Q: The target is a spherulation-specific family 4 protein from Streptomyces, possibly just one domain: MSLLVPLYIHPAEDPAAWRLLTSATGLLYGVVLNPGDGPGRSSDPAFVSAACALREAGTRVLGYVDLAYGERPGTDVRDDLDRHREWYGTDGCFLDRAPADAGELRRCRRLVRAARR
The starting nanobody, numbered sequentially along its chain, is: QVQLVESGGGVVQPGRSLRLSCAASGSISSIDEMGWYRQAPGKQRELVASIDTKSGTTNYADSVKGRFTISRDNSKNTMYLQMNSLKPEDTAVYYCYAELRLRAGPGIIFIINYWGQGTQVTVSS

Predicted structure:
């Protein structure tokens, strides 16, 4: 059984919880990073180090991105995706508040595809 | 758990062809999209071609349209990239990728990406 863990606590606020996640890699499907309603405004060295430790332990790291049911500008969604990958080395994402409409979902998938590099 | 293994890279002269293969194994029935990215030295990794595993819809980078063709052999769980009329600008490491999409609840989607280790394509006289 594998778990996806949305951990929203800063690594400096609970280093033991983050070390536990690294040591529990066989039980985790992945960890979702959400440094600040997404990747945040700038790279955070504590999250960089924590993400690196998770990846080296074989744990998948996903980036949190809010879609606001399709209301967010595509450039903002793209920036979030790019920042997650660039700063934290994510191999996927957690899309929150995804629209129910098939056309809006296709638009979101195109943004994810374009940001994958 | 998806594992991707590329093959078919090599060194070729301009104007020649290569066919890349990507064999997928593991939990492959759940894959929603497969494709190819490439990364040249000093450049960002870029999309080359993709295929939706359910609809068969393909997508190509402008730089390869008309020259490259992505296809799948469902019986072998293998994806191919036929690269014709190769140019020195096509020189790169080519990566197979796969994407899994999981709906975990109302308005919640996980996108999970899998990557191969890459195969070198060099177009040089």
């Amino acid at each position: 059984m594998s778990l996806l863990v949305p951990l929203y606590i800063h690594p400096a606020e609970d280093p033991a919880a983050w070390r536990l996640l690294t040591s529990a890699t066989g039980l985790l499907y992945g960890v979702v990073l959400n440094p600040g309603d997404g990747p945040g405004r700038s790279s955070d060295p504590a999250f960089v180090s924590a993400a690196c430790a998770l990846r080296e332990a074989g744990t998948r790291v996903l980036g949190y991105v809010d879609l606001a049911y399709g209301e967010r500008p595509g450039t903002d969604v793209r920036d979030d995706l790019d920042r997650h990958r660039e700063w934290y080395g994510t191999d996927g994402c957690f899309l929150d508040r995804a629209p129910a409409d098939a056309g809006e979902l296709r638009r979101c998938r195109r943004l994810v595809r374009a940001a994958r590099r | 758990q998806v594992q991707l293994v590329e093959s078919g890279g090599g060194v070729v002269q301009p104007g020649r062809s290569l066919r890349l293969s990507c064999a997928a194994s593991g939990s492959i029935s759940s894959i929603d999209e497969m494709g190819w990215y490439r990364q040249a030295p000093g450049k960002q990794r870029e999309l080359v071609a993709s295929i939706d595993t359910k609809s068969g819809t393909t997508n190509y980078a402008d730089s390869v349209k008309g020259r490259f063709t992505i296809s799948r052999d469902n019986s072998k769980n293998t994806m191919y990239l036929q690269m014709n009329s190769l140019k020195p600008e096509d020189t790169a490491v080519y990566y197979c990728y796969a994407e899994l999409r999981l709906r975990a609840g109302p308005g919640i989607i996980f996108i999970i990406n899998y990557w191969g280790q890459g195969t070198q394509v060099t177009v040089s006289s």
Where do they meet?

A: The nanobody's CDR3 loop runs along the target strand containing Cys93, Phe94 and Leu95, beside a helix bearing Arg109, Arg113 and Arg116. All structures and outcomes here are computed, with no experimental confirmation. Each round mutates the best nanobody so far, the incumbent, and is compared with it.

Q: If we put tyrosine in place of Phe110 and arginine in place of Tyr114, do we lose affinity?

A: No, predicted affinity holds. Tyr110 keeps phenylalanine's contacts with target Leu4, Leu62 and Phe94. Arg114 gives up a hydrogen bond to target Tyr29 and sits near the like-charged Arg60, but new salt bridges from binder Asp32 may compensate. Neither mutation is kept.

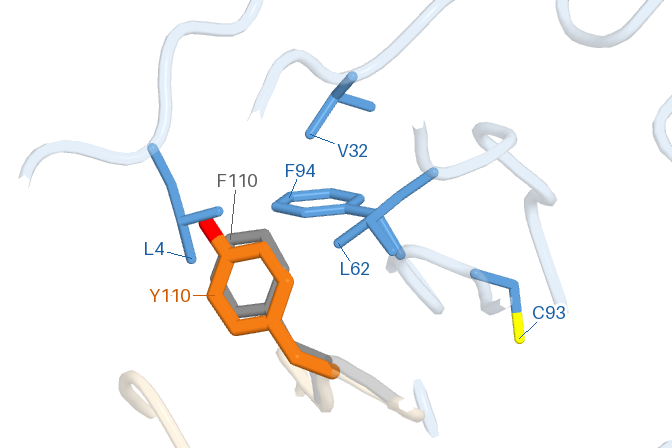
Tyrosine (orange) in place of Phe110 (gray), with target residues including Leu4, Leu62 and Phe94 in blue. These views use one predicted model apiece and draw its polar contacts as dashes; the text follows the consensus of the predictions, so the two can differ.

Q: Should leucine in place of Glu99 be avoided?

A: Yes, predicted binding drops sharply. This CDR3 glutamate forms a salt bridge with target Arg116, which leucine cannot do. The variant has no reliable placement, suggesting that the charge pair anchors the complex. Glu99 stays.

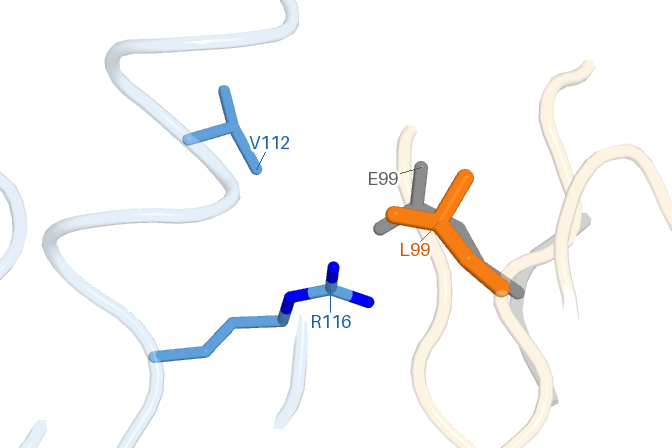
Leucine in place of Glu99, with target Val112 and Arg116.

Q: With glutamate in place of Ile111, is the binder stronger or weaker?

A: Neither; it is modelled as equivalent. Glutamate preserves the backbone hydrogen bond to target Cys93 and the packing against Cys93 and Leu95. It loses Val112 but pairs with Arg109, apparently an even trade. Ile111 remains.

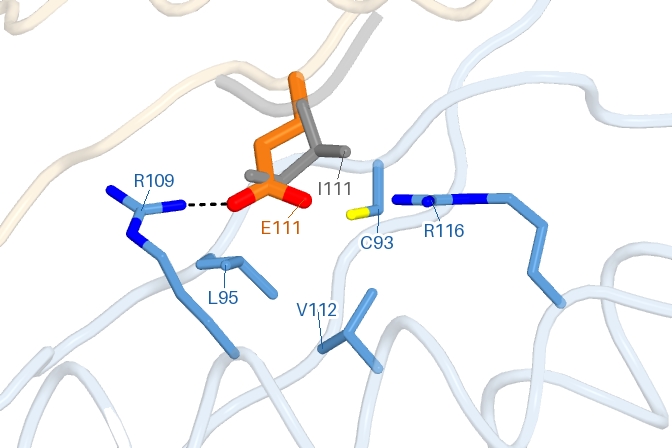
Glutamate in place of Ile111, with target Cys93, Leu95, Arg109 and Val112.

Q: What is the impact of alanine in place of both Gly107 and Phe110?

A: Predicted strength is essentially unaffected. Position 107 loses its backbone bonds to target Arg97 and Ala98, and Ala110 reaches only Phe94. New contacts from binder Leu100, Leu102 and Pro106 may offset this. The incumbent stands.

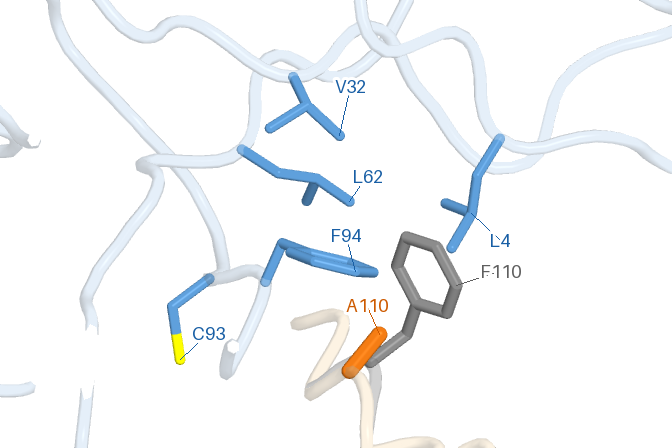
Alanine in place of Phe110, with target Leu4, Leu62 and Phe94.

Q: Does glycine in place of Ser50, with phenylalanine in place of Tyr114, cost affinity?

A: No, computed affinity is maintained. Ser50, in CDR2, only grazes target Arg113, and glycine makes no lasting contact. Phe114 still rests on target Arg60, so the lost hydrogen bond to Tyr29 seems dispensable. Neither is adopted.

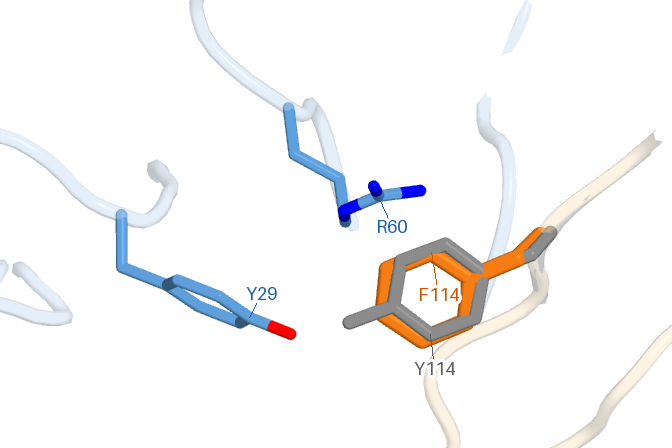
Phenylalanine in place of Tyr114, with target Tyr29 and Arg60.

Q: Should we steer clear of aspartate in place of Glu33?

A: Not necessarily; the prediction is neutral. The shorter acid in CDR1 still forms salt bridges with target Arg113 and Arg116, whose flexible side chains can presumably adjust. Glu33 is retained.

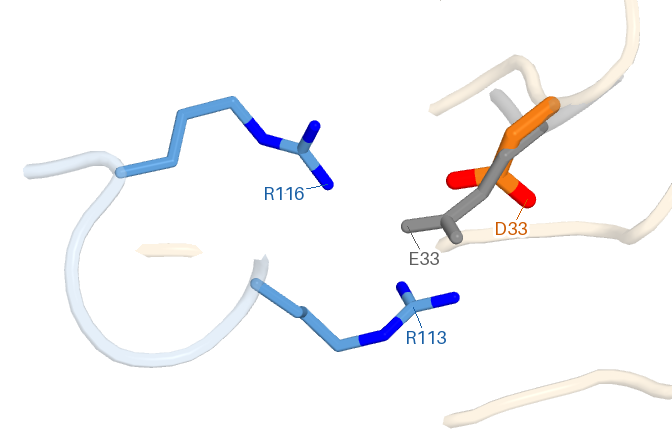
Aspartate in place of Glu33, with target Arg113 and Arg116.

Q: Does alanine in place of Asn113 make a stronger binder or a weaker one?

A: Neither, by prediction. Asparagine lies against target Asp91 and bonds to it backbone to backbone. Alanine swaps these contacts for a backbone bond to target Arg60, so the amide side chain appears to add little. The incumbent is unchanged.

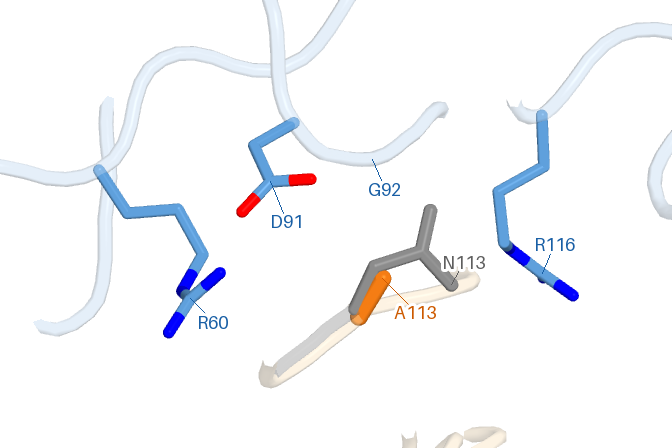
Alanine in place of Asn113, with target Arg60 and Asp91.

Q: How do lysine in place of Arg101 and glycine in place of Ile109 affect binding?

A: Predicted strength falls steeply, leaving no dependable docking. In the incumbent, Arg101 leans on target Arg109 despite their like charges, while Ile109 packs against Leu95 and Ala98. Glycine removes that hydrophobic side chain and may loosen the loop, but the two effects cannot be separated. Both are discarded.

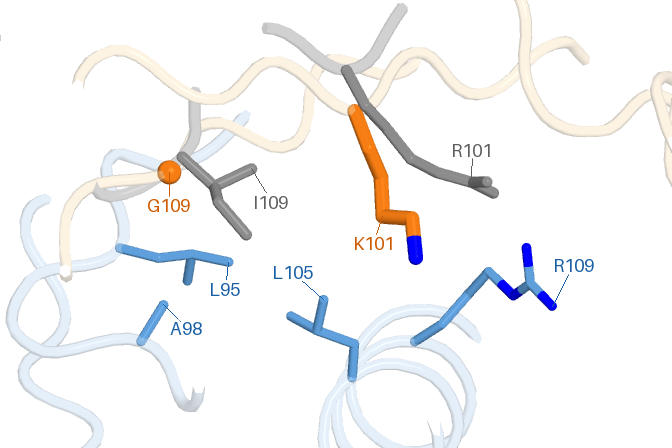
Glycine in place of Ile109 and lysine in place of Arg101, with target Leu95, Ala98 and Arg109.

Q: If we put lysine in place of Ser50 and tyrosine in place of Gly107, do we lose affinity?

A: Yes, predicted affinity plunges, and the complex becomes uncertain. Lysine would bring positive charge near target Arg113, while tyrosine could crowd the loop where Gly107 bonds to target Arg97 and Ala98. Either could be responsible, and neither is kept.

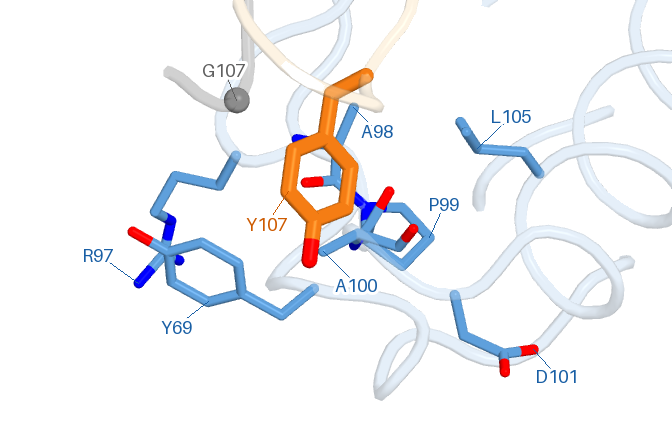
Tyrosine in place of Gly107, overlaid on the incumbent's pose, with target Tyr69, Arg97 and Ala98.

Q: Should tyrosine in place of Glu99, with leucine in place of Ile108, be avoided?

A: Yes, modelled binding drops heavily, with no convincing arrangement. Ile108 normally contacts target Phe94, and leucine is a conservative substitute. Losing the salt bridge to target Arg116 is the likelier cause, as round 2 suggests. The pair is dropped.

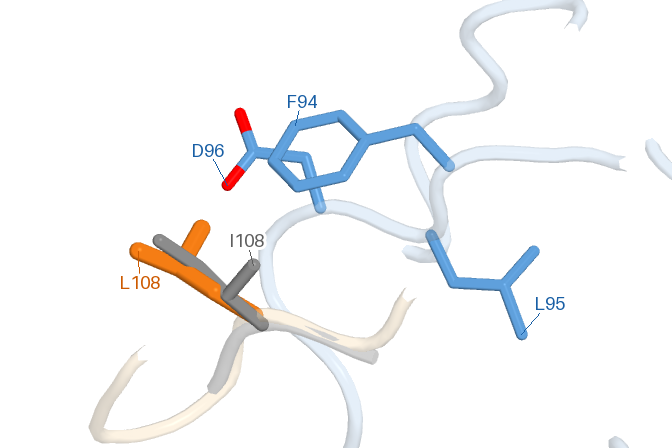
Leucine in place of Ile108, with target Phe94, Leu95 and Asp96.

Q: Is valine in place of Ser50 expected to strengthen or weaken binding?

A: Neither; predicted binding is equivalent. Serine skims target Arg113, and valine only brushes Arg113 and Arg116. Small, uncharged residues seem interchangeable at this fringe position. Ser50 stays.

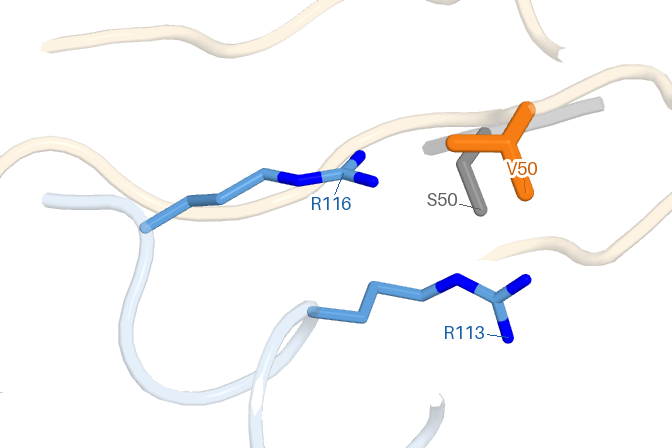
Valine in place of Ser50, with target Arg113 and Arg116.

Q: What is the impact of isoleucine in place of Leu100 and lysine in place of Arg103?

A: Computed strength hardly moves. Either residue at 100 just grazes target Tyr29, and lysine loses arginine's faint contact with target Leu105. These conservative mutations probably have little to disturb, and neither carries forward.

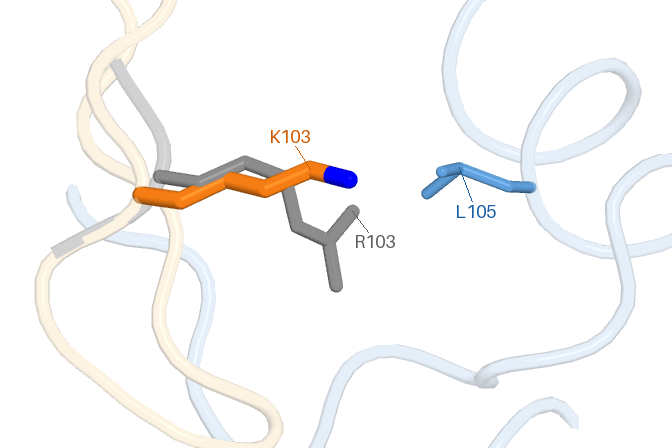
Lysine in place of Arg103, with target Leu105.

Q: If tyrosine goes in place of both Asn59 and Ile108, do we lose affinity?

A: No, predicted affinity is preserved. Position 59, in CDR2, loses only a marginal contact with target Arg113. Tyr108 keeps target Phe94 and also reaches Asp96, suggesting room for a larger residue. The starting design remains the incumbent.

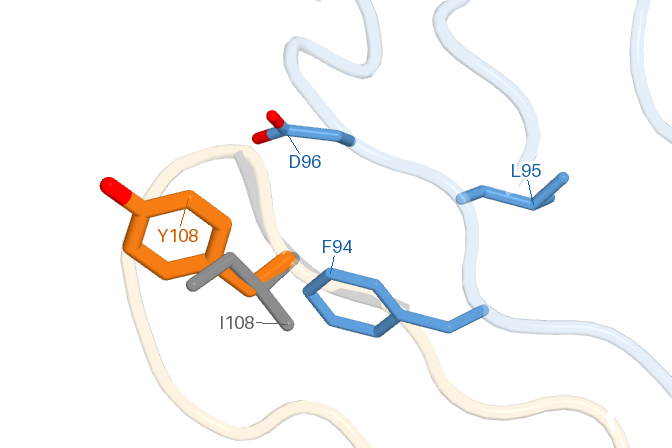
Tyrosine in place of Ile108, with target Phe94 and Asp96.

Q: Should glutamate in place of Asn113 be avoided?

A: No, it boosts predicted binding. Glutamate keeps the contacts with target Asp91, adds a backbone bond to Arg60, and forms salt bridges with Arg85 and Arg116. Binder Glu33, Tyr37 and Tyr97 give up polar contacts with that Arg116. Since alanine also bonded to Arg60 without benefit, the new charge pairs probably explain the gain. This becomes the incumbent.

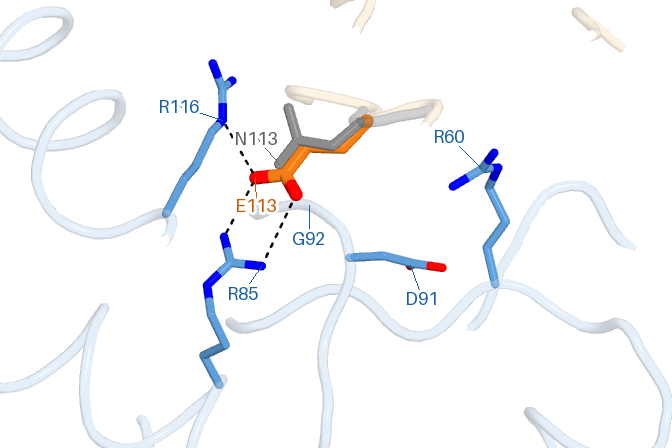
Glutamate in place of Asn113, with target Arg60, Arg85, Asp91 and Arg116.

Q: With asparagine in place of Gly107 and glutamine in place of Tyr114, is the binder stronger or weaker?

A: Stronger, by prediction. Asn107 keeps the backbone bonds to target Arg97 and Ala98, packs against Tyr69 and Arg97, and adds a hydrogen bond to Ala98's backbone. Gln114 trades tyrosine's contacts for a hydrogen bond to target Arg60. Binder Asp32 and Glu33 also gain salt bridges. Neither mutation can be credited alone, and both join Glu113 in the incumbent.

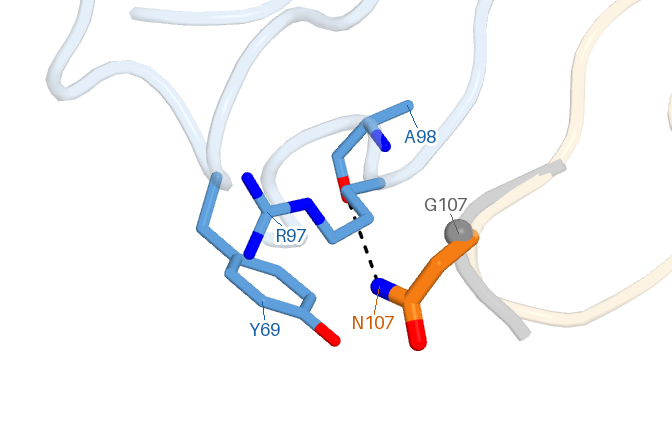
Asparagine in place of Gly107, with target Tyr69, Arg97 and Ala98.

Q: How does threonine in place of Ile111 affect binding?

A: Predicted strength decreases greatly. Threonine still hydrogen-bonds to target Cys93 but loses isoleucine's packing against Cys93, Leu95 and Val112, and binder Asp32 releases target Arg113. Glutamate, tolerated earlier, kept some packing and added a salt bridge, whereas threonine seems too short and polar to fill the space. Ile111 stays.

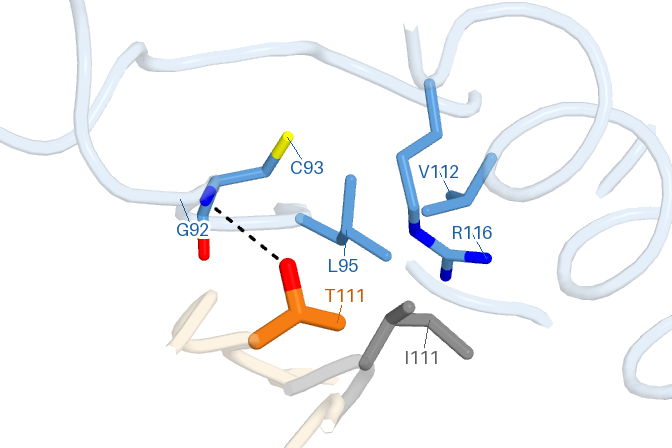
Threonine in place of Ile111, with target Cys93, Leu95 and Val112.

Q: Which design is best overall?

A: The round 15 design, carrying Asn107, Glu113 and Gln114. It is predicted to bind far better than the start, with a confidently modelled interface. Its sequence is: QVQLVESGGGVVQPGRSLRLSCAASGSISSIDEMGWYRQAPGKQRELVASIDTKSGTTNYADSVKGRFTISRDNSKNTMYLQMNSLKPEDTAVYYCYAELRLRAGPNIIFIIEQWGQGTQVTVSS

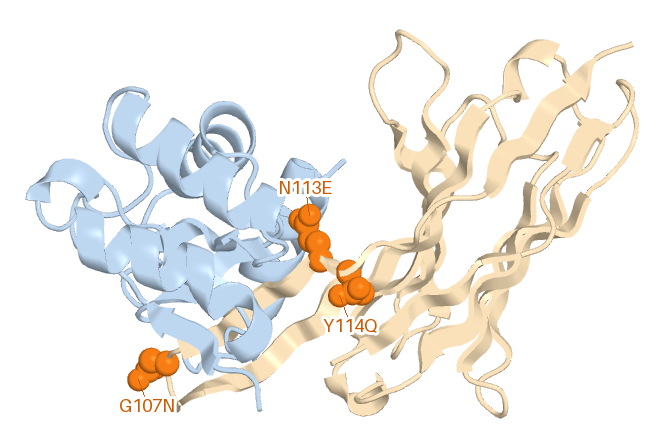
The final complex, with the target pale blue, the binder pale orange and the mutated side chains as orange spheres.

Q: What does this target want from a binder?

A: The predictions favor acids facing its arginines, especially binder Glu99 at Arg116 and Glu113 at Arg85 and Arg116, supported by Asp32 and either acid at 33. They also favor a CDR3 that pairs its backbone with the target strand, with hydrophobic Ile109 and Ile111 covering target Leu95. The amides Asn107 and Gln114 are favored as a pair, while binder positions 108 and 110 tolerate different sizes.

They argue against removing the charge at 99 or putting threonine at 111. Glycine at 109, tyrosine at 107 and lysine at 50 or 101 are also suspect, although each appears only alongside another mutation.